# Designing a minibinder for a Flavobacteriales transcriptional repressor

The target is a transcriptional repressor from a Flavobacteriales bacterium.

Target sequence: MSLAKEILKSNGLKLTENRRVILNQFISTEYALSYSDINSMIKRKLDKVTVYRTLKSFEESGIIHEVVDGGSQVKYALCNSNSCSSEHHNDTHIHFKCNDCEKTYCIDDIMIPRIKLPSQFQQESQSVFIQGKCEKCKTAI

Starting binder: SLGDYSAREIRAMFLIVQPAVERRAGDPVLQDLARRFWDALRIRKDNERSMRLLMQIAARLRQ

In silico complex, binder last:
């Protein structure tokens, strides 16, 4: 039984091969994906409009969310909290971009310390952007 | 066993129930279970606990 099939069904999305294939990439991939990433990973050739519409439908359903990493393309990842529709509180995300392979990871297993701001500032959100080498690239010969 | 699933698989399984959890935003017990699920999965890296919490979410949704 495909997890992608069950996710589509429970979110009221009609099962199509394009939706199933694209969703499987998000399920099986530990880093955020852009259109270019999806296009290179899928053996089927899908046009840009089809991929964009699929990503939009997944985002509107709350299956994926946008990840901004300072790059030229918007990236997306599976939703990782019940606050995907309201990311306005002390939700803290570490985004790690590998300089060698350009992959961006959402690192969510580290607690970021609370920063004490001067009293004239009220913090509403916090994100940390880190660049370096991912495990694959740091161990490549 | 409950620890046989990868973190990515468990995360994907939560997406199956996510619409129902969102529809019951006014159920504080359910919302607390969802918060604890994400803490167990993301912070504690405890796949077995995450699966137990997911099962409790599913059970709550049947009520």
């Amino acid at each position: 039984m495909s997890l992608a099939k069950e996710i589509l069904k429970s979110n009221g999305l009609k099962l199509t091969e394009n939706r199933r294939v694209i969703l499987n990439q998000f399920i099986s991939t530990e880093y955020a994906l852009s259109y270019s990433d999806i296009n290179s990973m899928i053996k089927r050739k899908l046009d840009k409009v089809t991929v964009y519409r699929t990503l939009k439908s997944f985002e509107e359903s709350g299956i994926i969310h946008e990840v901004v990493d300072g790059g030229s393309q918007v990236k997306y990842a599976l939703c990782n909290s019940n606050s995907c529709s309201s990311e306005h509180h002390n939700d803290t995300h570490i985004h790690f971009k590998c300089n060698d392979c350009e992959k961006t990871y959402c690192i969510d297993d580290i607690m970021i310390p609370r920063i004490k701001l001067p009293s004239q500032f009220q913090q509403e959100s916090q994100s940390v952007f880190i660049q370096g080498k991912c495990e694959k690239c740091k161990t490549a010969i | 066993s409950l620890g046989d699933y990868s973190a990515r698989e468990i995360r994907a399984m939560f997406l199956i129930v996510q619409p129902a959890v969102e529809r019951r935003a006014g159920d504080p017990v359910l919302q607390d279970l969802a918060r604890r699920f994400w803490d167990a999965l993301r912070i504690r890296k405890d796949n077995e606990r995450s699966m137990r919490l997911l099962m409790q979410i599913a059970a709550r949704l049947r009520q």

All structures here, and the effect of every swap, are computed predictions rather than measurements.

## R42→N

The starting binder is the first reference. Its R42, in helix 2, hydrogen-bonds to the target's N80 backbone and forms a salt bridge with D108. What does R42→N do?

Result: Predicted binding is about the same, so the reference stays. N42 keeps the hydrogen bond and still touches target D108, suggesting that the salt bridge is dispensable here.

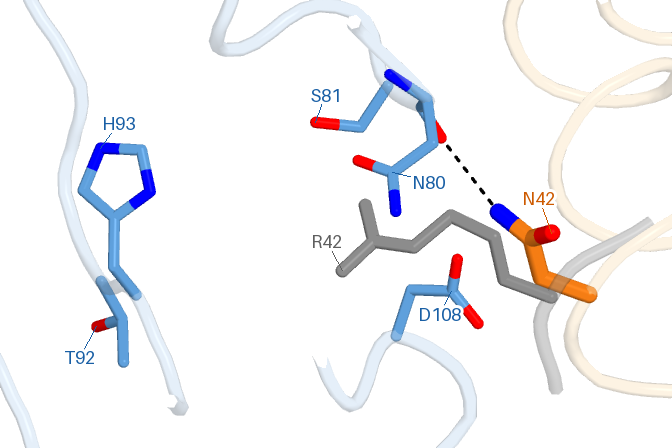
R42→N near target N80 and D108, with the old side chain gray, the new one orange and target residues blue. Here and below, any dashes link polar atoms that lie close in one sampled model; only those that persist from model to model count as bonds in the text.

## Q18→K

Binder Q18, in helix 1, hydrogen-bonds to the target's G62 backbone. How does Q18→K fare?

Result: This mutant is a far better predicted binder and becomes the reference. K18 only grazes target S61, G62, C79, S81 and C84. Lysine's long, positive side chain may suit nearby backbone oxygens, but such faint contacts do not explain the gain.

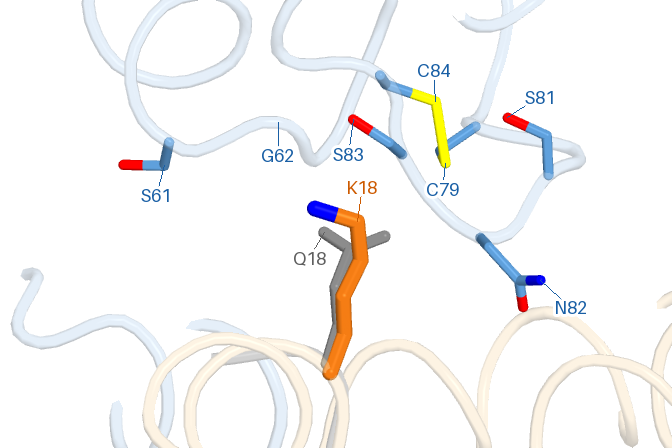
Q18→K near target S61, G62, C79 and C84.

## E22→Q and R35→D

Binder E22 in helix 1 and R35 in helix 2 both just brush target N82. What happens with E22→Q and R35→D together?

Result: The pair is computed to be favorable, and both swaps enter the reference. Q22 hydrogen-bonds to the backbone of target N82, and D35 also bonds to that residue. These polar contacts may steady the target loop, though neither swap can be credited alone.

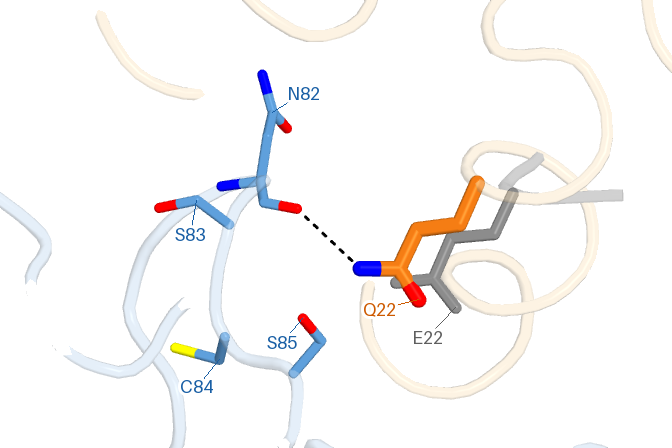
E22→Q near target N82 and S83.

## I43→K

Binder I43, in helix 2, rests against target D109 and M111. What follows from I43→K?

Result: The prediction hardly moves, and the swap is not kept. K43 only skims target D108, while binder R42 gains a salt bridge to it. Either that compensates, or the isoleucine contributes little.

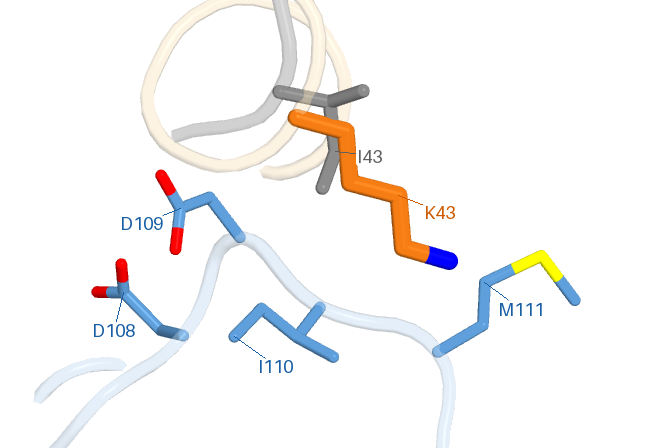
I43→K near target D108, D109 and M111.

## R11→A and F14→R

In helix 1, binder R11 lies against target L78 and N80 and forms a salt bridge with D108, while F14 has only a faint contact with N82. How do R11→A and F14→R fare together?

Result: The mutant is a far poorer predicted binder and is set aside. A11 touches only target N80, while R14 hydrogen-bonds to the N80 backbone and meets S81. Contacts shift along helix 1, with binder A12 losing target I27. The helix may sit less well, but either swap could be responsible.

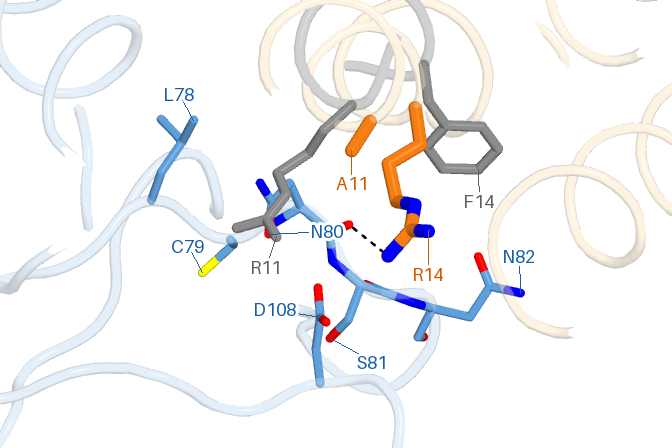
R11→A and F14→R near target L78, N80, S81 and D108.

## R8→Y

Binder R8, in helix 1, hydrogen-bonds to the backbone of target F26, I27 and T29 and forms a salt bridge with E30. What is the effect of R8→Y?

Result: The swap is computed to be unfavorable and is dropped. Y8 merely leans on target E30, and binder E9 loses target L3. Arginine can donate hydrogen bonds to several carbonyls where a target helix ends, which tyrosine probably cannot match.

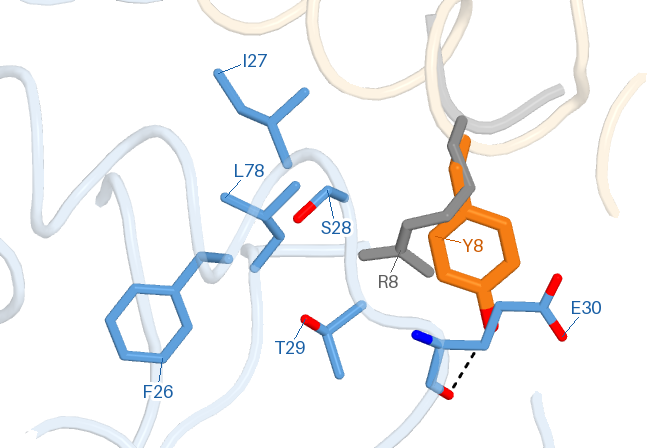
R8→Y near target F26, I27, T29 and E30.

## R11→Y

The reference still has R11 against target L78, N80 and D108. What does R11→Y bring?

Result: A poorer predicted binder emerges, so the reference stands. Y11 hydrogen-bonds to the backbone of target L78, C79 and N80, but the salt bridge goes, and binder L15 and K18 lose target C79. The bulky ring may make its contacts at its neighbors' expense.

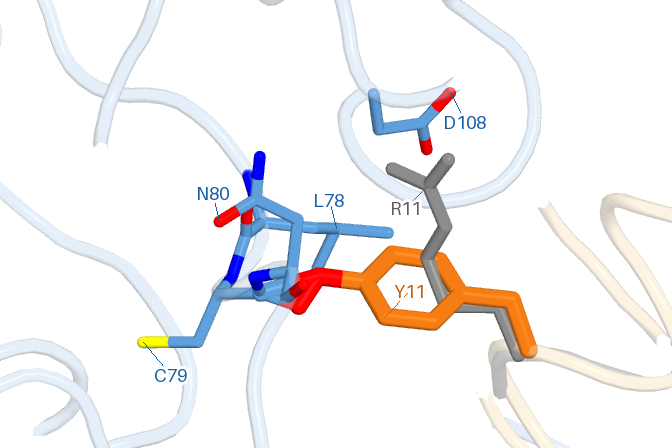
R11→Y near target L78, C79, N80 and D108.

## R11→N

With the same contacts to target L78, N80 and D108 at stake, how does the binder respond to R11→N?

Result: This mutant is a better predicted binder and takes over as the reference. Binder N11 hydrogen-bonds to the target's C79 backbone and touches N80. Binder R42 and K45 now form salt bridges with target D108, with K45 leaving D109. A compact amide seems to bond to this loop without crowding it, while other residues take over the charge pairing.

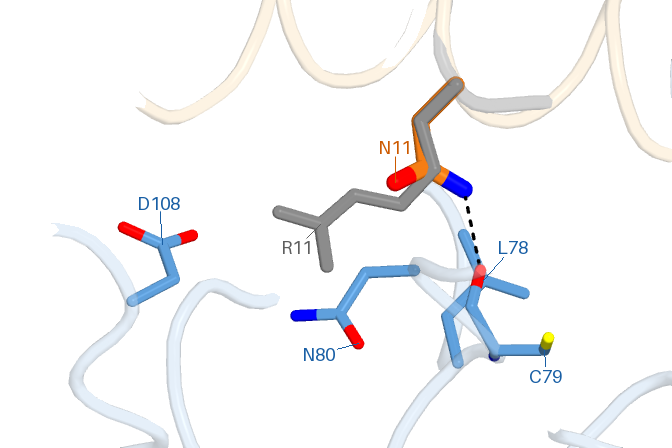
R11→N near target C79, N80 and D108.

## R8→W

In this reference, binder R8 bonds to the backbone of target F26, I27 and T29 and touches E30. Where does R8→W lead?

Result: It is computed to be unfavorable, and R8 stays. Like tyrosine, W8 retains only the contact with target E30, and binder E9 and A12 lose target L3. The arginine's backbone hydrogen bonds again look like the missing piece.

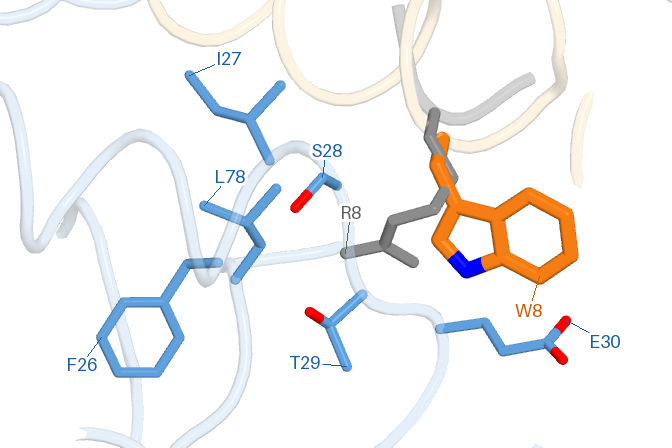
R8→W near target F26, I27, T29 and E30.

## A12→I

Binder A12, in helix 1, nestles against target L3 and I27. What happens with A12→I?

Result: The outcome is a far poorer predicted binder, which is discarded. I12 keeps both contacts and adds target L78, but binder E9 and M13 lose target L3, and R8 no longer rests on T29. Although the patch is hydrophobic, the larger, branched side chain probably wedges the helix away from it.

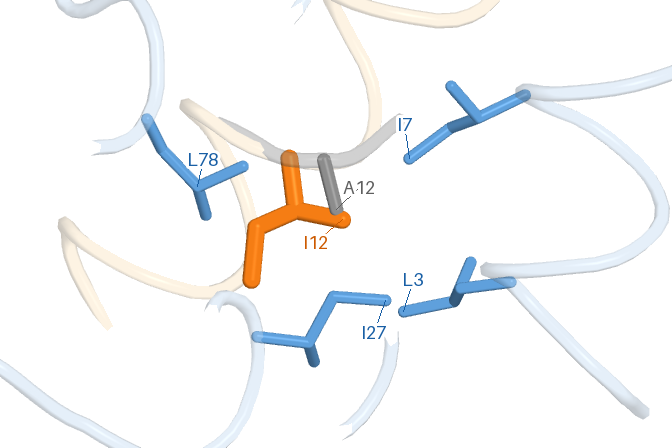
A12→I near target L3, I27 and L78.

## D35→Q

Binder D35, in helix 2, hydrogen-bonds to target N82. What does D35→Q do?

Result: The swap is computed to be roughly neutral and is not adopted. Q35 scarcely reaches target N82, while binder W38 gains contact with it. The aspartate's hydrogen bond appears to be optional.

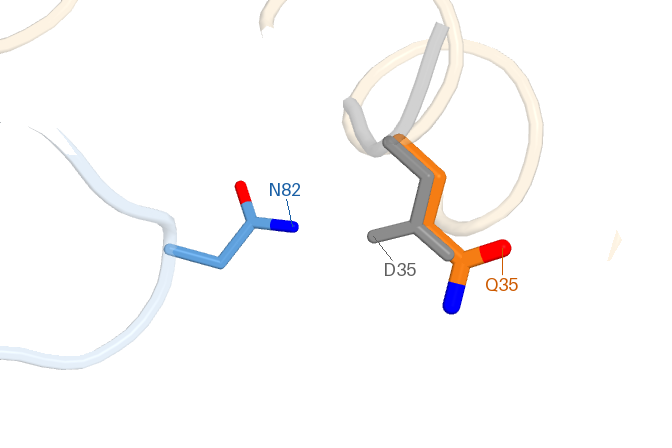
D35→Q near target N82.

## E9→D

Binder E9, in helix 1, lies against target L3. How does E9→D compare?

Result: Predicted binding is essentially unchanged, as is the reference. D9 still meets target L3, though binder M13 no longer does. The exact length of this acidic side chain seems to matter little.

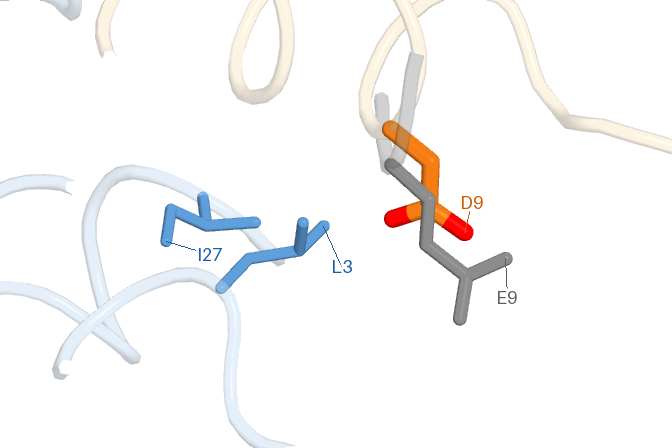
E9→D near target L3 and I27.

## I16→A

Binder I16, in helix 1, sits against target E6 and I7, and its backbone hydrogen-bonds to S10. What comes of I16→A?

Result: The swap is computed to be strongly unfavorable and is left out. A16 has the same partners, but binder L15 loses its hydrogen bond to target N11, and both L15 and K18 lose target C79. Alanine presumably buries less hydrophobic surface and lets the helix shift.

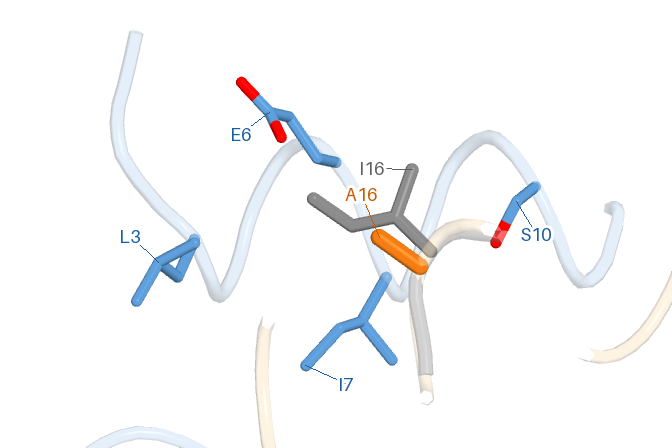
I16→A near target E6, I7 and S10.

## P19→V

Binder P19, in helix 1, rests on the target's N11. What is the effect of P19→V?

Result: This mutant is a far poorer predicted binder, so P19 remains. V19 only brushes target S10 and N11, and the distant binder R8 loses its hydrogen bonds to target F26 and T29. Proline may shape the helix in a way that seats both regions.

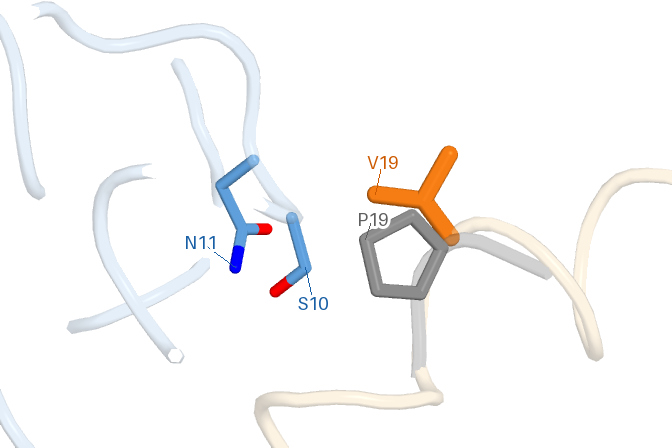
P19→V near target S10 and N11.

## P19→M and A34→Q

Binder P19 contacts target N11, while A34, in helix 2, lightly touches N82. How do P19→M and A34→Q fare together?

Result: The combination is computed to be unfavorable, and neither swap is kept. M19 still meets target N11, and Q34 settles against N82. Binder K18 trades its hydrogen bond to target G62 for bonds to N11 and S61, and both it and L15 lose target C79. This fits a shaping role for proline, although the swaps cannot be separated.

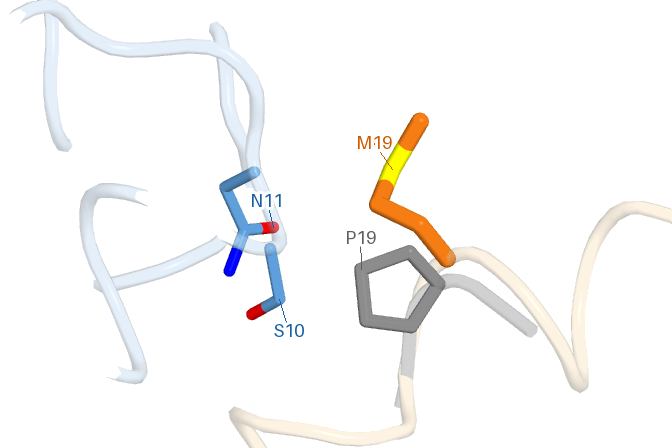
P19→M near target S10 and N11.

## M13→L and L15→R

In helix 1, binder M13 touches target L3. Binder L15 lies against target I7, L78 and C79, with its backbone hydrogen-bonded to N11. What happens with M13→L and L15→R?

Result: The mutant is a far poorer predicted binder and is not carried forward. Its placement on the target is too uncertain for contacts to be read. Putting a charge into the hydrophobic site around position 15 is a plausible cause, but M13→L may contribute.

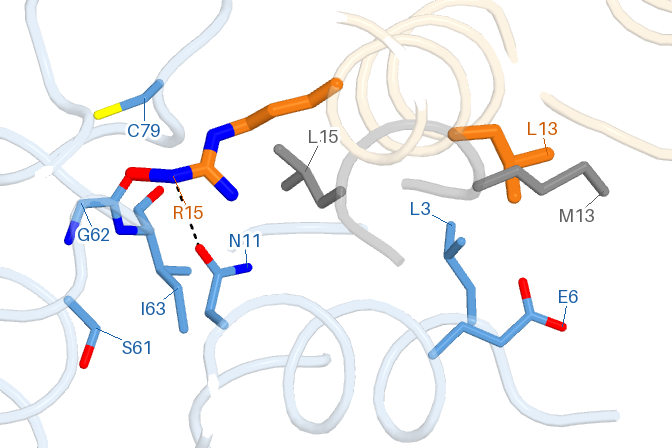
L15→R and M13→L near target L3, N11, I63 and C79.

## What does this target want from a binder?

The best design carries Q18→K, E22→Q, R35→D and R11→N. It is a far better predicted binder than the start, with a confidently modelled interface.

Final binder: SLGDYSAREINAMFLIVKPAVQRRAGDPVLQDLADRFWDALRIRKDNERSMRLLMQIAARLRQ

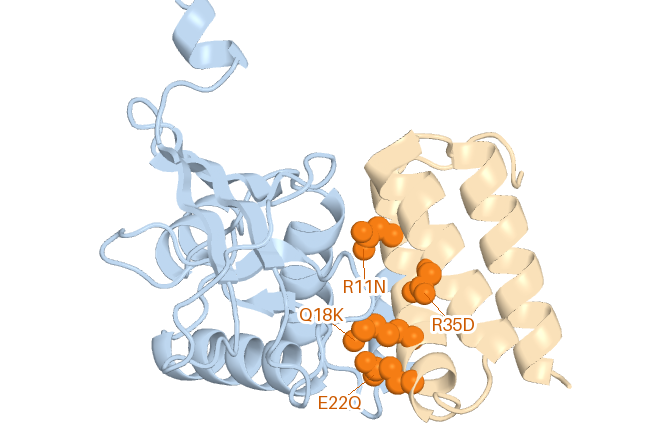
The whole final complex, with the target pale blue, the binder pale orange and the side chains that differ from the start as orange spheres.

The predictions favor a close fit of binder helix 1 against the hydrophobic patch of target L3, I7, I27 and L78. That means a small alanine at binder position 12, a fuller isoleucine at 16 and probably leucine at 15, with proline at 19 beside target N11.

Around this patch, they favor side chains that hydrogen-bond to the target's backbone. Binder R8 reaches target F26, I27 and T29, and a compact asparagine at 11 reaches C79. Binder K18, from the most favorable swap, bonds to target G62 and C84 in the final model.

Helix 2 appears more forgiving. Binder W38 lies against the target's N80–N82 loop, and R42 and the nearby K45 pair with target D108, but the individual swaps at 35, 42 and 43 change little.

The predictions argue against aromatic rings at binder positions 8 and 11, added bulk at 12, trimming 16, replacing proline 19 and, less certainly, a charge at 15. An added contact appears to be worth little if it unseats the rest of helix 1.